# Fitting a nanobody to a bacterial SH3 domain-containing protein

The site on this SH3 domain-containing protein from Streptomycetaceae posed a problem of mixed chemistry. It offered aromatic side chains and glycine-rich stretches of backbone, with a positively charged arginine nearby. A binder had to cover the nonpolar surface while leaving the polar groups with suitable partners.

Target sequence: MNNLLRRAAMTAVAAAAAVGLAAEPALAATNPTWIGLSTSHGVGVYSNYYASSSKIAPDLFPANGASVEADCWVAGGYVGNDGDVWYHVTWIYLGTPSQTGFPQPANGWVFGPYVDGAAAFHNGTLPNCNA

Starting nanobody (VHH) sequence: QVQLVESGGGLVQPGGSLRLSCAASGFTFSILDMGWYRQAPGKQRELVARFFQGGGTDYADSVKGRFTISGDNAKNTVYLQMNSLKPEDTAVYYCNALAVRRGTRRGPEEYWGQGTQVTVSS

Folding the sequences together gives this model.
Amino acid sequence: MNNLLRRAAMTAVAAAAAVGLAAEPALAATNPTWIGLSTSHGVGVYSNYYASSSKIAPDLFPANGASVEADCWVAGGYVGNDGDVWYHVTWIYLGTPSQTGFPQPANGWVFGPYVDGAAAFHNGTLPNCNA
Amino acid sequence: QVQLVESGGGLVQPGGSLRLSCAASGFTFSILDMGWYRQAPGKQRELVARFFQGGGTDYADSVKGRFTISGDNAKNTVYLQMNSLKPEDTAVYYCNALAVRRGTRRGPEEYWGQGTQVTVSS
């Protein structure tokens, strides 16, 4: 059996991960869901839900194919005129070409309007973190 | 859990075209990316192209301009259109997916297809 066959030859920290499901109320509103970056914005990953918070990871870029796993939202700090919806993220995937090709665990915050136009908030996919 | 089913390989003359398909199936899952790797005899497996959930793509330099990856997220399927094929494109082409099973606390996992042979020869 040949075990040399990892994507791009990086042995990522894959074994520490858990799989989440973003579901309607019957499947658990607390299950995380993966959200692809679908706007033109780069996305900071912050220690708290304010743009003044410290960044805890490299910025995520749609052109690199980045995505996040989020489990809930809060109303946090406003970012210009784009609202105050922040997603709590439990995984980040920086994509390519500048990074390894494997997702990493996280405990941080991203501004929802820059991720997916806050769609996961508006359509009820993510529950409120305080509910 | 996730099964990848490849199709579209075969024998083709130089300058010809092939279209590979890879469909992911299984229980409820989220696909973070899907793509194609290839391995020629005596060589290391190399990236050919990747298609990300948000629509982004990545290509090996050796195939840029000749190969196009595209996806149908609703069907969990990616396609590799291979044009202007050259003998050096001869390899086994493997579908690869990075996916997360919904409804559990398992993290992202990597899945591979069985491979499909592409042979470019006069």
């Amino acid at each position: 059996m040949n075990n040399l066959l990892r994507r791009a030859a990086m042995t990522a920290v894959a074994a520490a991960a858990a799989v989440g499901l973003a579901a309607e109320p019957a499947l658990a509103a607390t299950n995380p869901t993966w959200i692809g970056l679908s706007t033109s914005h780069g996305v900071g990953v912050y220690s708290n839900y304010y743009a003044s918070s410290s960044k805890i990871a490299p910025d995520l870029f749609p052109a690199n194919g980045a995505s996040v796993e989020a489990d809930c939202w809060v109303a946090g700090g406003y970012v210009g005129n784009d609202g105050d919806v922040w997603y709590h993220v439990t995984w980040i995937y920086l994509g390519t070409p500048s990074q390894t090709g494997f997702p990493q665990p996280a405990n941080g915050w991203v501004f929802g309007p820059y991720v997916d136009g806050a769609a996961a908030f508006h359509n009820g996919t993510l529950p409120n973190c305080n509910a | 859990q996730v099964q990848l089913v490849e199709s579209g390989g075969g024998l083709v003359q130089p300058g010809g075209s092939l279209r590979l398909s890879c469909a992911a199936s299984g229980f409820t899952f989220s696909i973070l990316d899907m793509g194609w790797y290839r391995q020629a005899p005596g060589k290391q497996r190399e990236l050919v192209a990747r298609f990300f959930q948000g629509g982004g793509t990545d290509y090996a330099d050796s195939v840029k301009g000749r190969f196009t990856i595209s996806g149908d997220n609703a069907k969990n399927t990616v396609y590799l259109q291979m044009n202007s094929l050259k003998p050096e494109d001869t390899a086994v082409y493997y579908c690869n997916a990075l996916a997360v099973r919904r409804g559990t606390r398992r993290g992202p996992e990597e899945y591979w297809g069985q491979g499909t042979q592409v042979t470019v020869s006069s």

Residues are numbered sequentially along each chain, without an antibody numbering scheme. All structures and binding changes here were computational predictions, not observations.

At the start, the nanobody's three binding loops (CDR1, CDR2 and CDR3) gathered around target Trp34 and Tyr93. Binder Asp33 and Glu110 formed salt bridges with target Arg7, and framework residues lay against target Leu5 and Arg7. Each mutant was made from the best design so far, called the working design, and compared with it.

## 1. Q53L and R106G

Binder Gln53 in CDR2 only grazed target Trp34 and Gly36, and Arg106 in CDR3 had no lasting partner. When both mutations were applied, predicted binding went up sharply, and the mutant became the working design.

Leu53 settled against the target strand at Trp34, Ile35 and Gly36, while Gly106 stayed free. The nanobody repositioned, losing framework contacts with target Leu5 and Arg7 and the hydrogen bond from its Glu110 to the Arg7 backbone. Leucine probably covered the nonpolar strand better than glutamine's polar amide, although its effect was not separated from that of R106G.

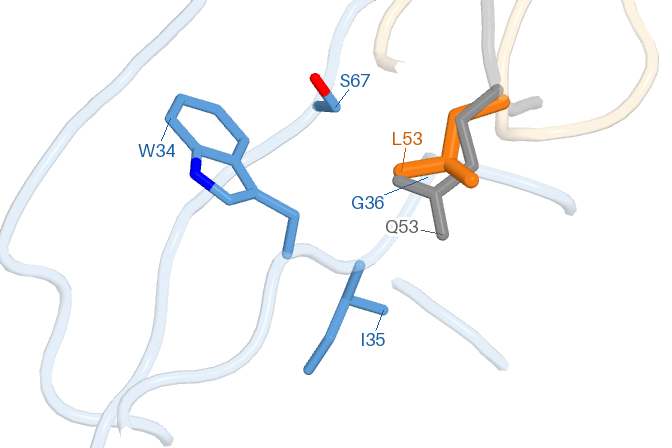
Q53L beside target Trp34, Ile35 and Gly36, with the old side chain gray, the new one orange and the target's residues blue. In every panel, a dashed line is a polar contact in that particular model; the discussion ignores those that don't recur across predictions.

## 2. L98R and R105K

In CDR3, Leu98 rested against target Tyr93, Phe102 and Pro103, whereas Arg105 made no consistent contact. The two mutations made predicted binding much weaker.

No reliable complex emerged, and the mutant was dropped. Placing arginine's charge among nonpolar rings seemed a likelier cause than the conservative exchange at 105.

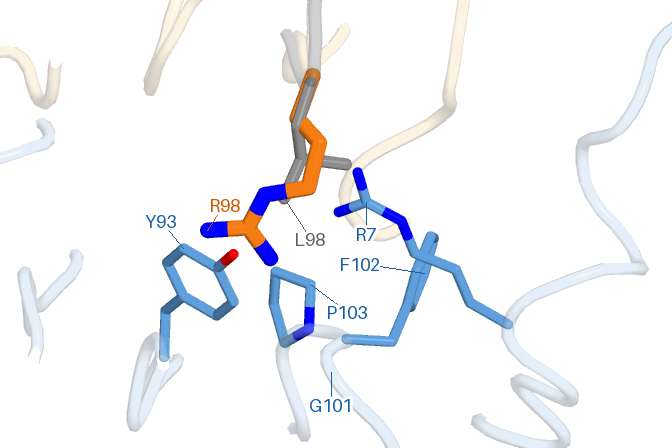
L98R, overlaid on the working design's pose, near target Tyr93, Phe102 and Pro103.

## 3. T104Q and P108L

In CDR3, Thr104 had no regular partner, and Pro108 lay against target Trp34, Trp91 and Pro103. The modeled complex suggested that the mutations loosened binding, so neither was kept.

Leu108 met target Phe102 and Pro103 but left both tryptophans, and Gln104 remained unengaged. As the nanobody moved, its Phe52 traded target Tyr93 for Asn64, and its Glu110 lost the salt bridge to target Arg7. Proline's compact ring may have both fitted the tryptophans and held the loop in shape.

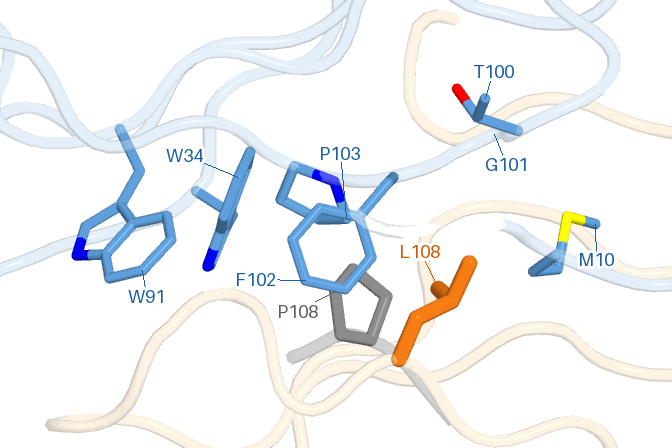
P108L among target Trp34, Trp91, Phe102 and Pro103.

## 4. L32Y and E110W

Leu32 in CDR1 touched target Trp34 and Tyr93, and Glu110 in CDR3 paired with target Arg7. The computed verdict was a greatly impaired binder, which was set aside.

The mutant could not be placed with confidence. Tyrosine may have been too large for the space by the aromatic pair, and tryptophan could not have kept the salt bridge. Either might have been responsible.

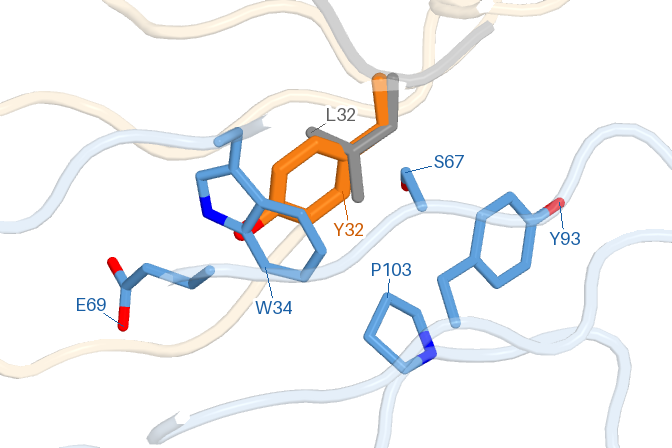
L32Y, superposed on the working design's pose, near target Trp34 and Tyr93.

## 5. G54R and E110R

Gly54 in CDR2 skimmed target Gly36, Leu37 and Ser38, while binder Glu110 held its salt bridge to target Arg7. Modeled with the target, this mutant appeared to be a far weaker binder and was discarded.

Its position on the target was uncertain. Arg110 would have turned an attraction into a repulsion, and Arg54 may have crowded a spot where glycine allowed close approach.

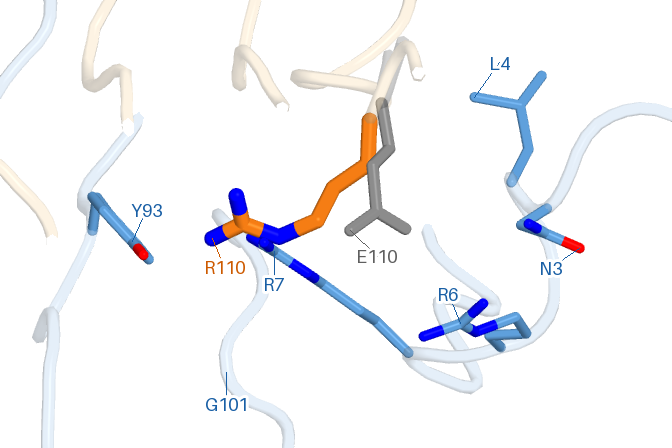
E110R, overlaid on the working design's pose, near target Arg6 and Arg7.

## 6. L32Y and L53F

Binder Leu32 bordered target Trp34 and Tyr93, and binder Leu53 covered the target strand from Trp34 to Gly36. With both made aromatic, the nanobody likely ranked far below the working design, which was retained.

No dependable arrangement was found. The two leucines shared target Trp34, so larger, flat rings may have been hard to accommodate around it.

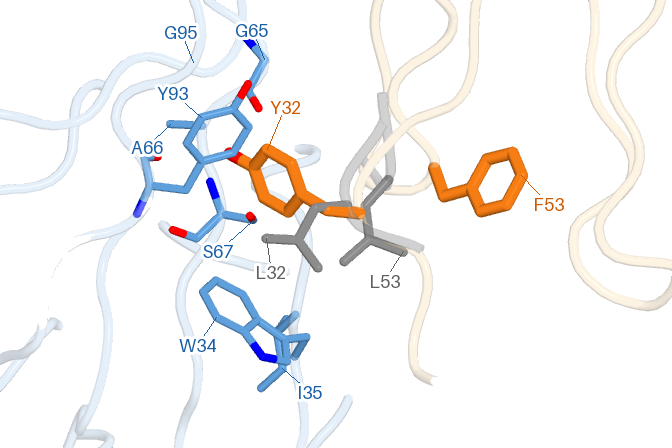
L32Y and L53F, placed in the working design's pose, with target Trp34, Ile35 and Tyr93.

## 7. S30V and G103F

Ser30 in CDR1 brushed target Trp34, and Gly103 in CDR3 had no stable contact. When these mutations were applied, predicted binding rose, and both entered the working design.

Val30 still only brushed the tryptophan, and the binder's Phe103 found no steady partner. The contacts did not explain the gain, though an effect on loop shape was possible.

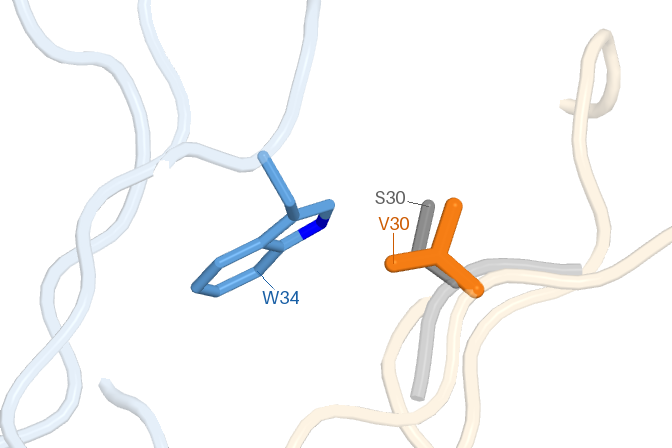
S30V next to target Trp34.

## 8. D33E and L53K

Asp33 in CDR1 formed a salt bridge with target Arg7 and a hydrogen bond with target Tyr93. Binder Leu53 lay along target Trp34, Ile35 and Gly36. The mutations made computed binding much weaker and were not kept.

The model gave no trustworthy complex. Lysine would have brought a charge onto the nonpolar strand, while the longer glutamate may have disturbed the polar pairings.

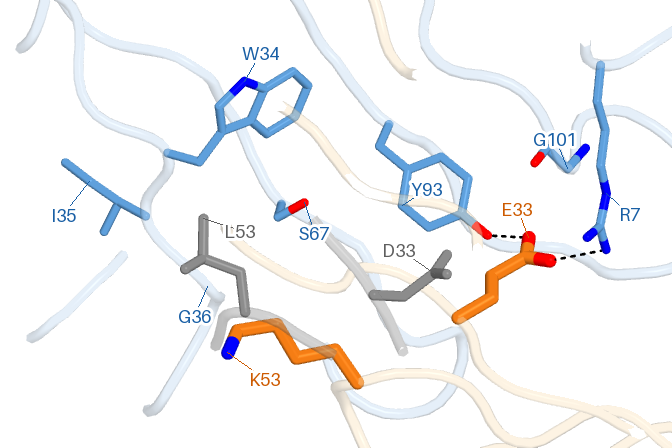
D33E and L53K with target Arg7, Trp34, Ile35, Gly36 and Tyr93.

## 9. G56A and T104W

Neither Gly56 in CDR2 nor Thr104 in CDR3 had a persistent contact with the target. The modeled complex suggested that the mutations tightened binding, and this mutant became the working design.

The nanobody adjusted its position, with Ala56 lightly touching target Pro62, Ala63 and Gly65. Trp104 gained no regular partner. A methyl group may have filled a small gap or steadied CDR2, but such light contact did not settle which mutation helped.

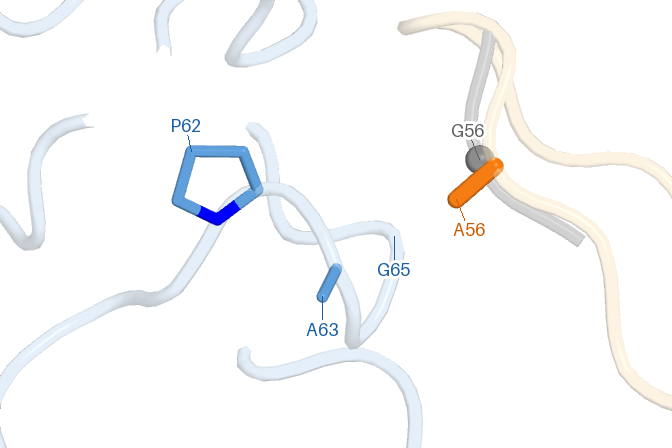
G56A beside target Pro62, Ala63 and Gly65.

## 10. D33E and A56S

By now binder Asp33 held only its hydrogen bond to target Tyr93, and binder Ala56 grazed target Pro62, Ala63 and Gly65. The predicted verdict was an impaired binder, and the working design stood.

Glu33 kept the hydrogen bond and also leaned on the tyrosine, while Ser56 hydrogen-bonded to the backbone of target Pro62 and Gly65. However, the nanobody moved, separating its Leu32 from target Tyr93 and its Asp58 from target Thr96. The new bonds, which would have replaced bonds to water, apparently did not repay the lost packing.

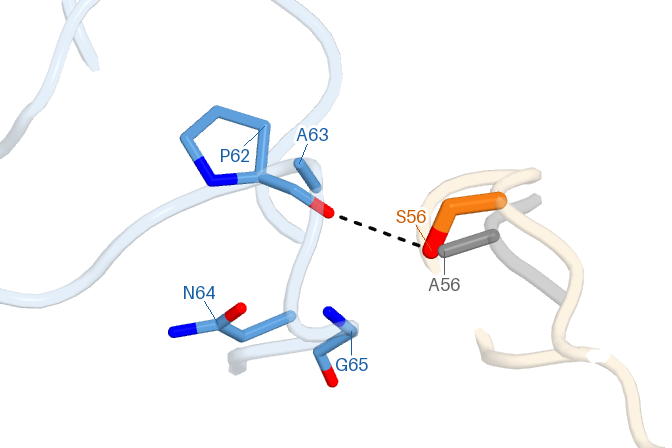
A56S near target Pro62, Ala63, Asn64 and Gly65.

## 11. D33L and G54N

Binder Asp33 hydrogen-bonded to target Tyr93, and binder Gly54 lay just within reach of target Gly36, Leu37 and Ser38. In the model, this mutant seemed a much weaker binder and was abandoned.

It had no well-defined placement. Leucine could not have accepted the tyrosine's hydrogen bond, and asparagine, like arginine earlier, may have been too bulky at 54.

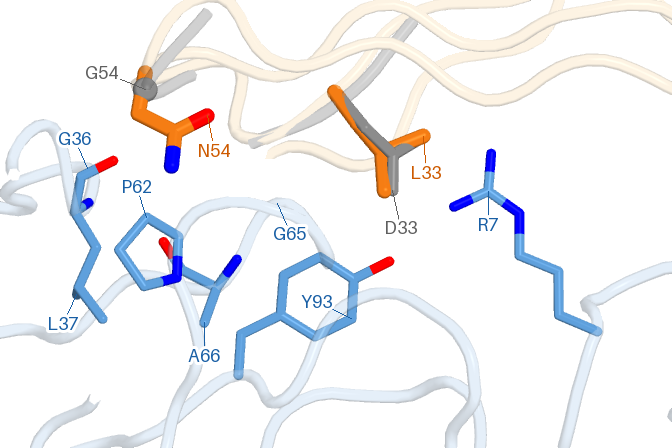
G54N and D33L, overlaid on the working design's pose, with target Gly36, Leu37 and Tyr93.

## 12. D58E and L98Y

Asp58 in CDR2 rested on target Thr96, and binder Leu98 sat against target Tyr93, Phe102 and Pro103. With these mutations, the nanobody likely ranked below the working design, so it went no further.

Glu58 added a hydrogen bond to the threonine, and Tyr98 kept target Phe102 and Pro103 but lost Tyr93. In the altered arrangement, binder Leu32 reached target Pro103. Leucine's smaller, branched side chain may have bridged this cluster better than tyrosine's ring.

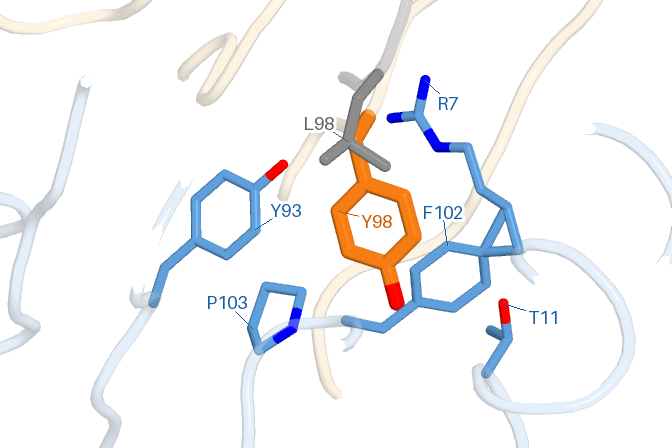
L98Y among target Tyr93, Phe102 and Pro103.

## 13. D33L and P108V

Binder Asp33 was bonded to target Tyr93, and binder Pro108 nestled among target Trp34, Trp91, Phe102 and Pro103. When both were replaced, predicted binding fell steeply, and the mutant was dropped.

The complex could not be modeled reliably. Both mutants carrying D33L had now fared very poorly, which pointed to the lost hydrogen bond, although valine also lacked proline's backbone constraint.

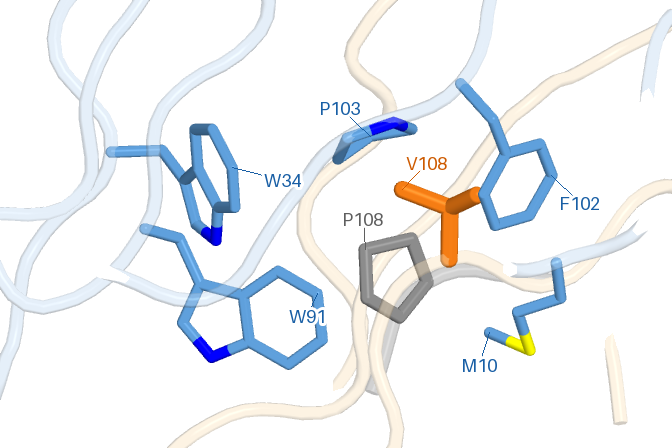
P108V, superposed on the working design's pose, near target Trp34, Trp91, Phe102 and Pro103.

## 14. A97W and V100Y

In CDR3, Ala97 made no sustained contact, and Val100 touched target Trp34. The mutations made modeled binding far weaker, leaving the working design unchanged.

Tyr100 still met the tryptophan, and Trp97 found no partner. The nanobody was displaced, and its Asp58 left target Thr96. These contacts hardly explained so large a loss, but the added bulk may have distorted CDR3.

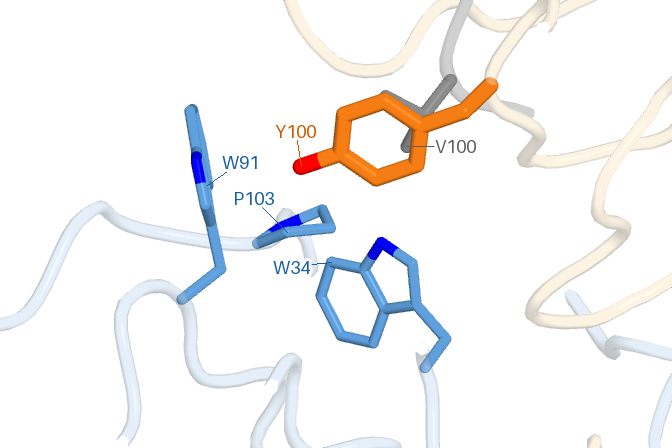
V100Y near target Trp34, Trp91 and Pro103, with the earlier binder overlaid on the mutant's pose.

## 15. F52W and P108W

Phe52 in CDR2 covered target Gly65, Tyr93, Gly95 and Thr96, while binder Pro108 contacted target Trp34, Trp91, Phe102 and Pro103. The modeled complex suggested that the mutations loosened binding, and they were not adopted.

Trp52 lost target Gly95, and Trp108 exchanged both target tryptophans for Ala18. With the nanobody reoriented, its Arg105 reached target Pro32 and its Asp58 lost target Thr96. Like leucine earlier, tryptophan at 108 seemed unable to reproduce proline's fit.

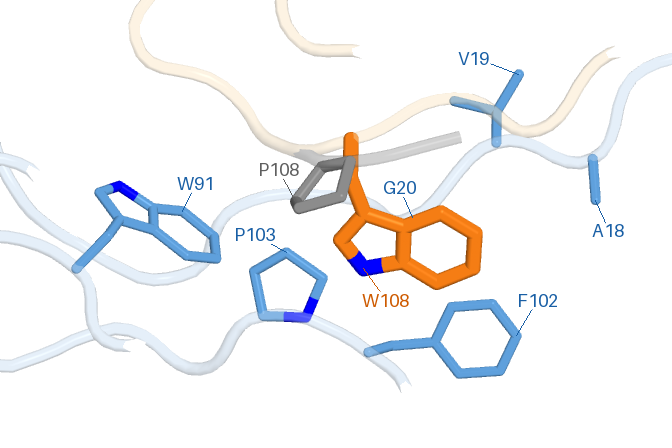
P108W near target Ala18, Trp91, Phe102 and Pro103, with the earlier binder overlaid on the mutant's pose.

## 16. L53F and G107F

Binder Leu53 spanned target Trp34, Ile35 and Gly36, and Gly107 in CDR3 glanced off target Trp91. The computed verdict was a severely impaired binder, which was not carried forward.

Phe53 kept target Ile35 and Gly36 but lost Trp34, while Phe107 pressed against Trp91. The nanobody moved, and its Arg45 and Glu110 hydrogen-bonded to the backbone of target Arg6 and Arg7, respectively. Both mutants containing L53F had fared very poorly, suggesting that shape mattered here as well as hydrophobicity, though losing glycine's flexibility at 107 may have contributed.

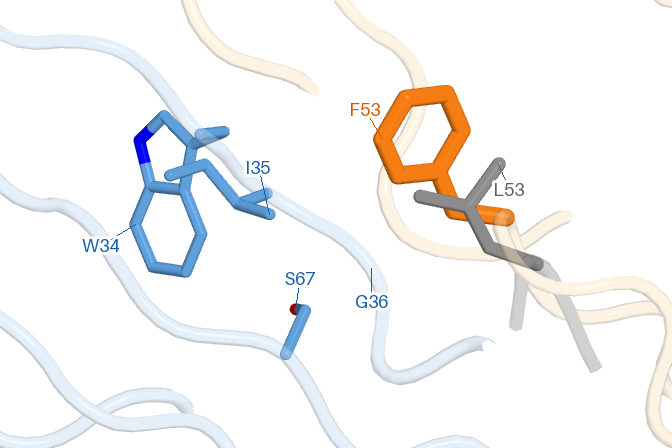
L53F beside target Trp34, Ile35 and Gly36.

## The final design and the target's preferences

The best design was mutant 9, which carried S30V, Q53L, G56A, G103F, T104W and R106G. It was predicted to bind far better than the starting nanobody, with a confidently modeled interface.

Final sequence: QVQLVESGGGLVQPGGSLRLSCAASGFTFVILDMGWYRQAPGKQRELVARFFLGGATDYADSVKGRFTISGDNAKNTVYLQMNSLKPEDTAVYYCNALAVRRFWRGGPEEYWGQGTQVTVSS

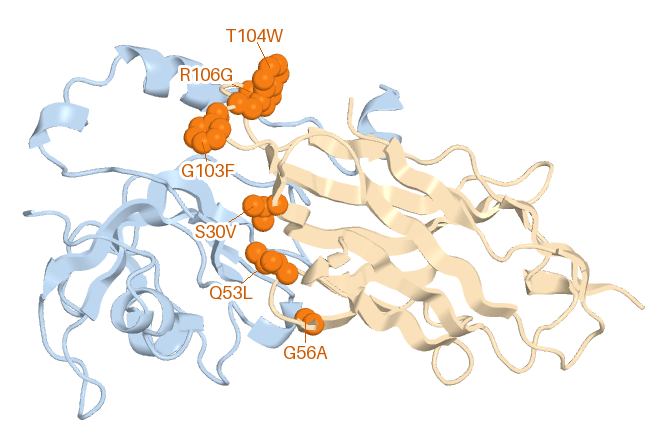
The whole final complex, with the target pale blue, the binder pale orange and side chains that differ from the start shown as orange spheres.

The predictions favored closely fitted nonpolar side chains around target Trp34 and Tyr93. Binder Leu32 touched both, Leu53 followed the strand from Trp34 to Gly36, and Val100 met Trp34. Binder Leu98 linked target Tyr93 with Phe102 and Pro103, Pro108 fitted among target Trp34, Trp91, Phe102 and Pro103, and Phe52 covered target Gly65, Tyr93, Gly95 and Thr96.

Among polar residues, the predictions favored short aspartates at binder position 33, hydrogen-bonded to target Tyr93, and at 58, against target Thr96. Small residues appeared to suit the CDR2 edge, with glycine at 54 and alanine at 56. The early salt bridges to target Arg7 were absent from the final interface.

Because mutations were always made in pairs, these preferences remained inferences. The predictions argued against positive charges at binder positions 53 and 98, larger aromatic rings at 32, 52, 53, 98 and 100, replacing Asp33 or Pro108, and gaining hydrogen bonds at the expense of existing packing.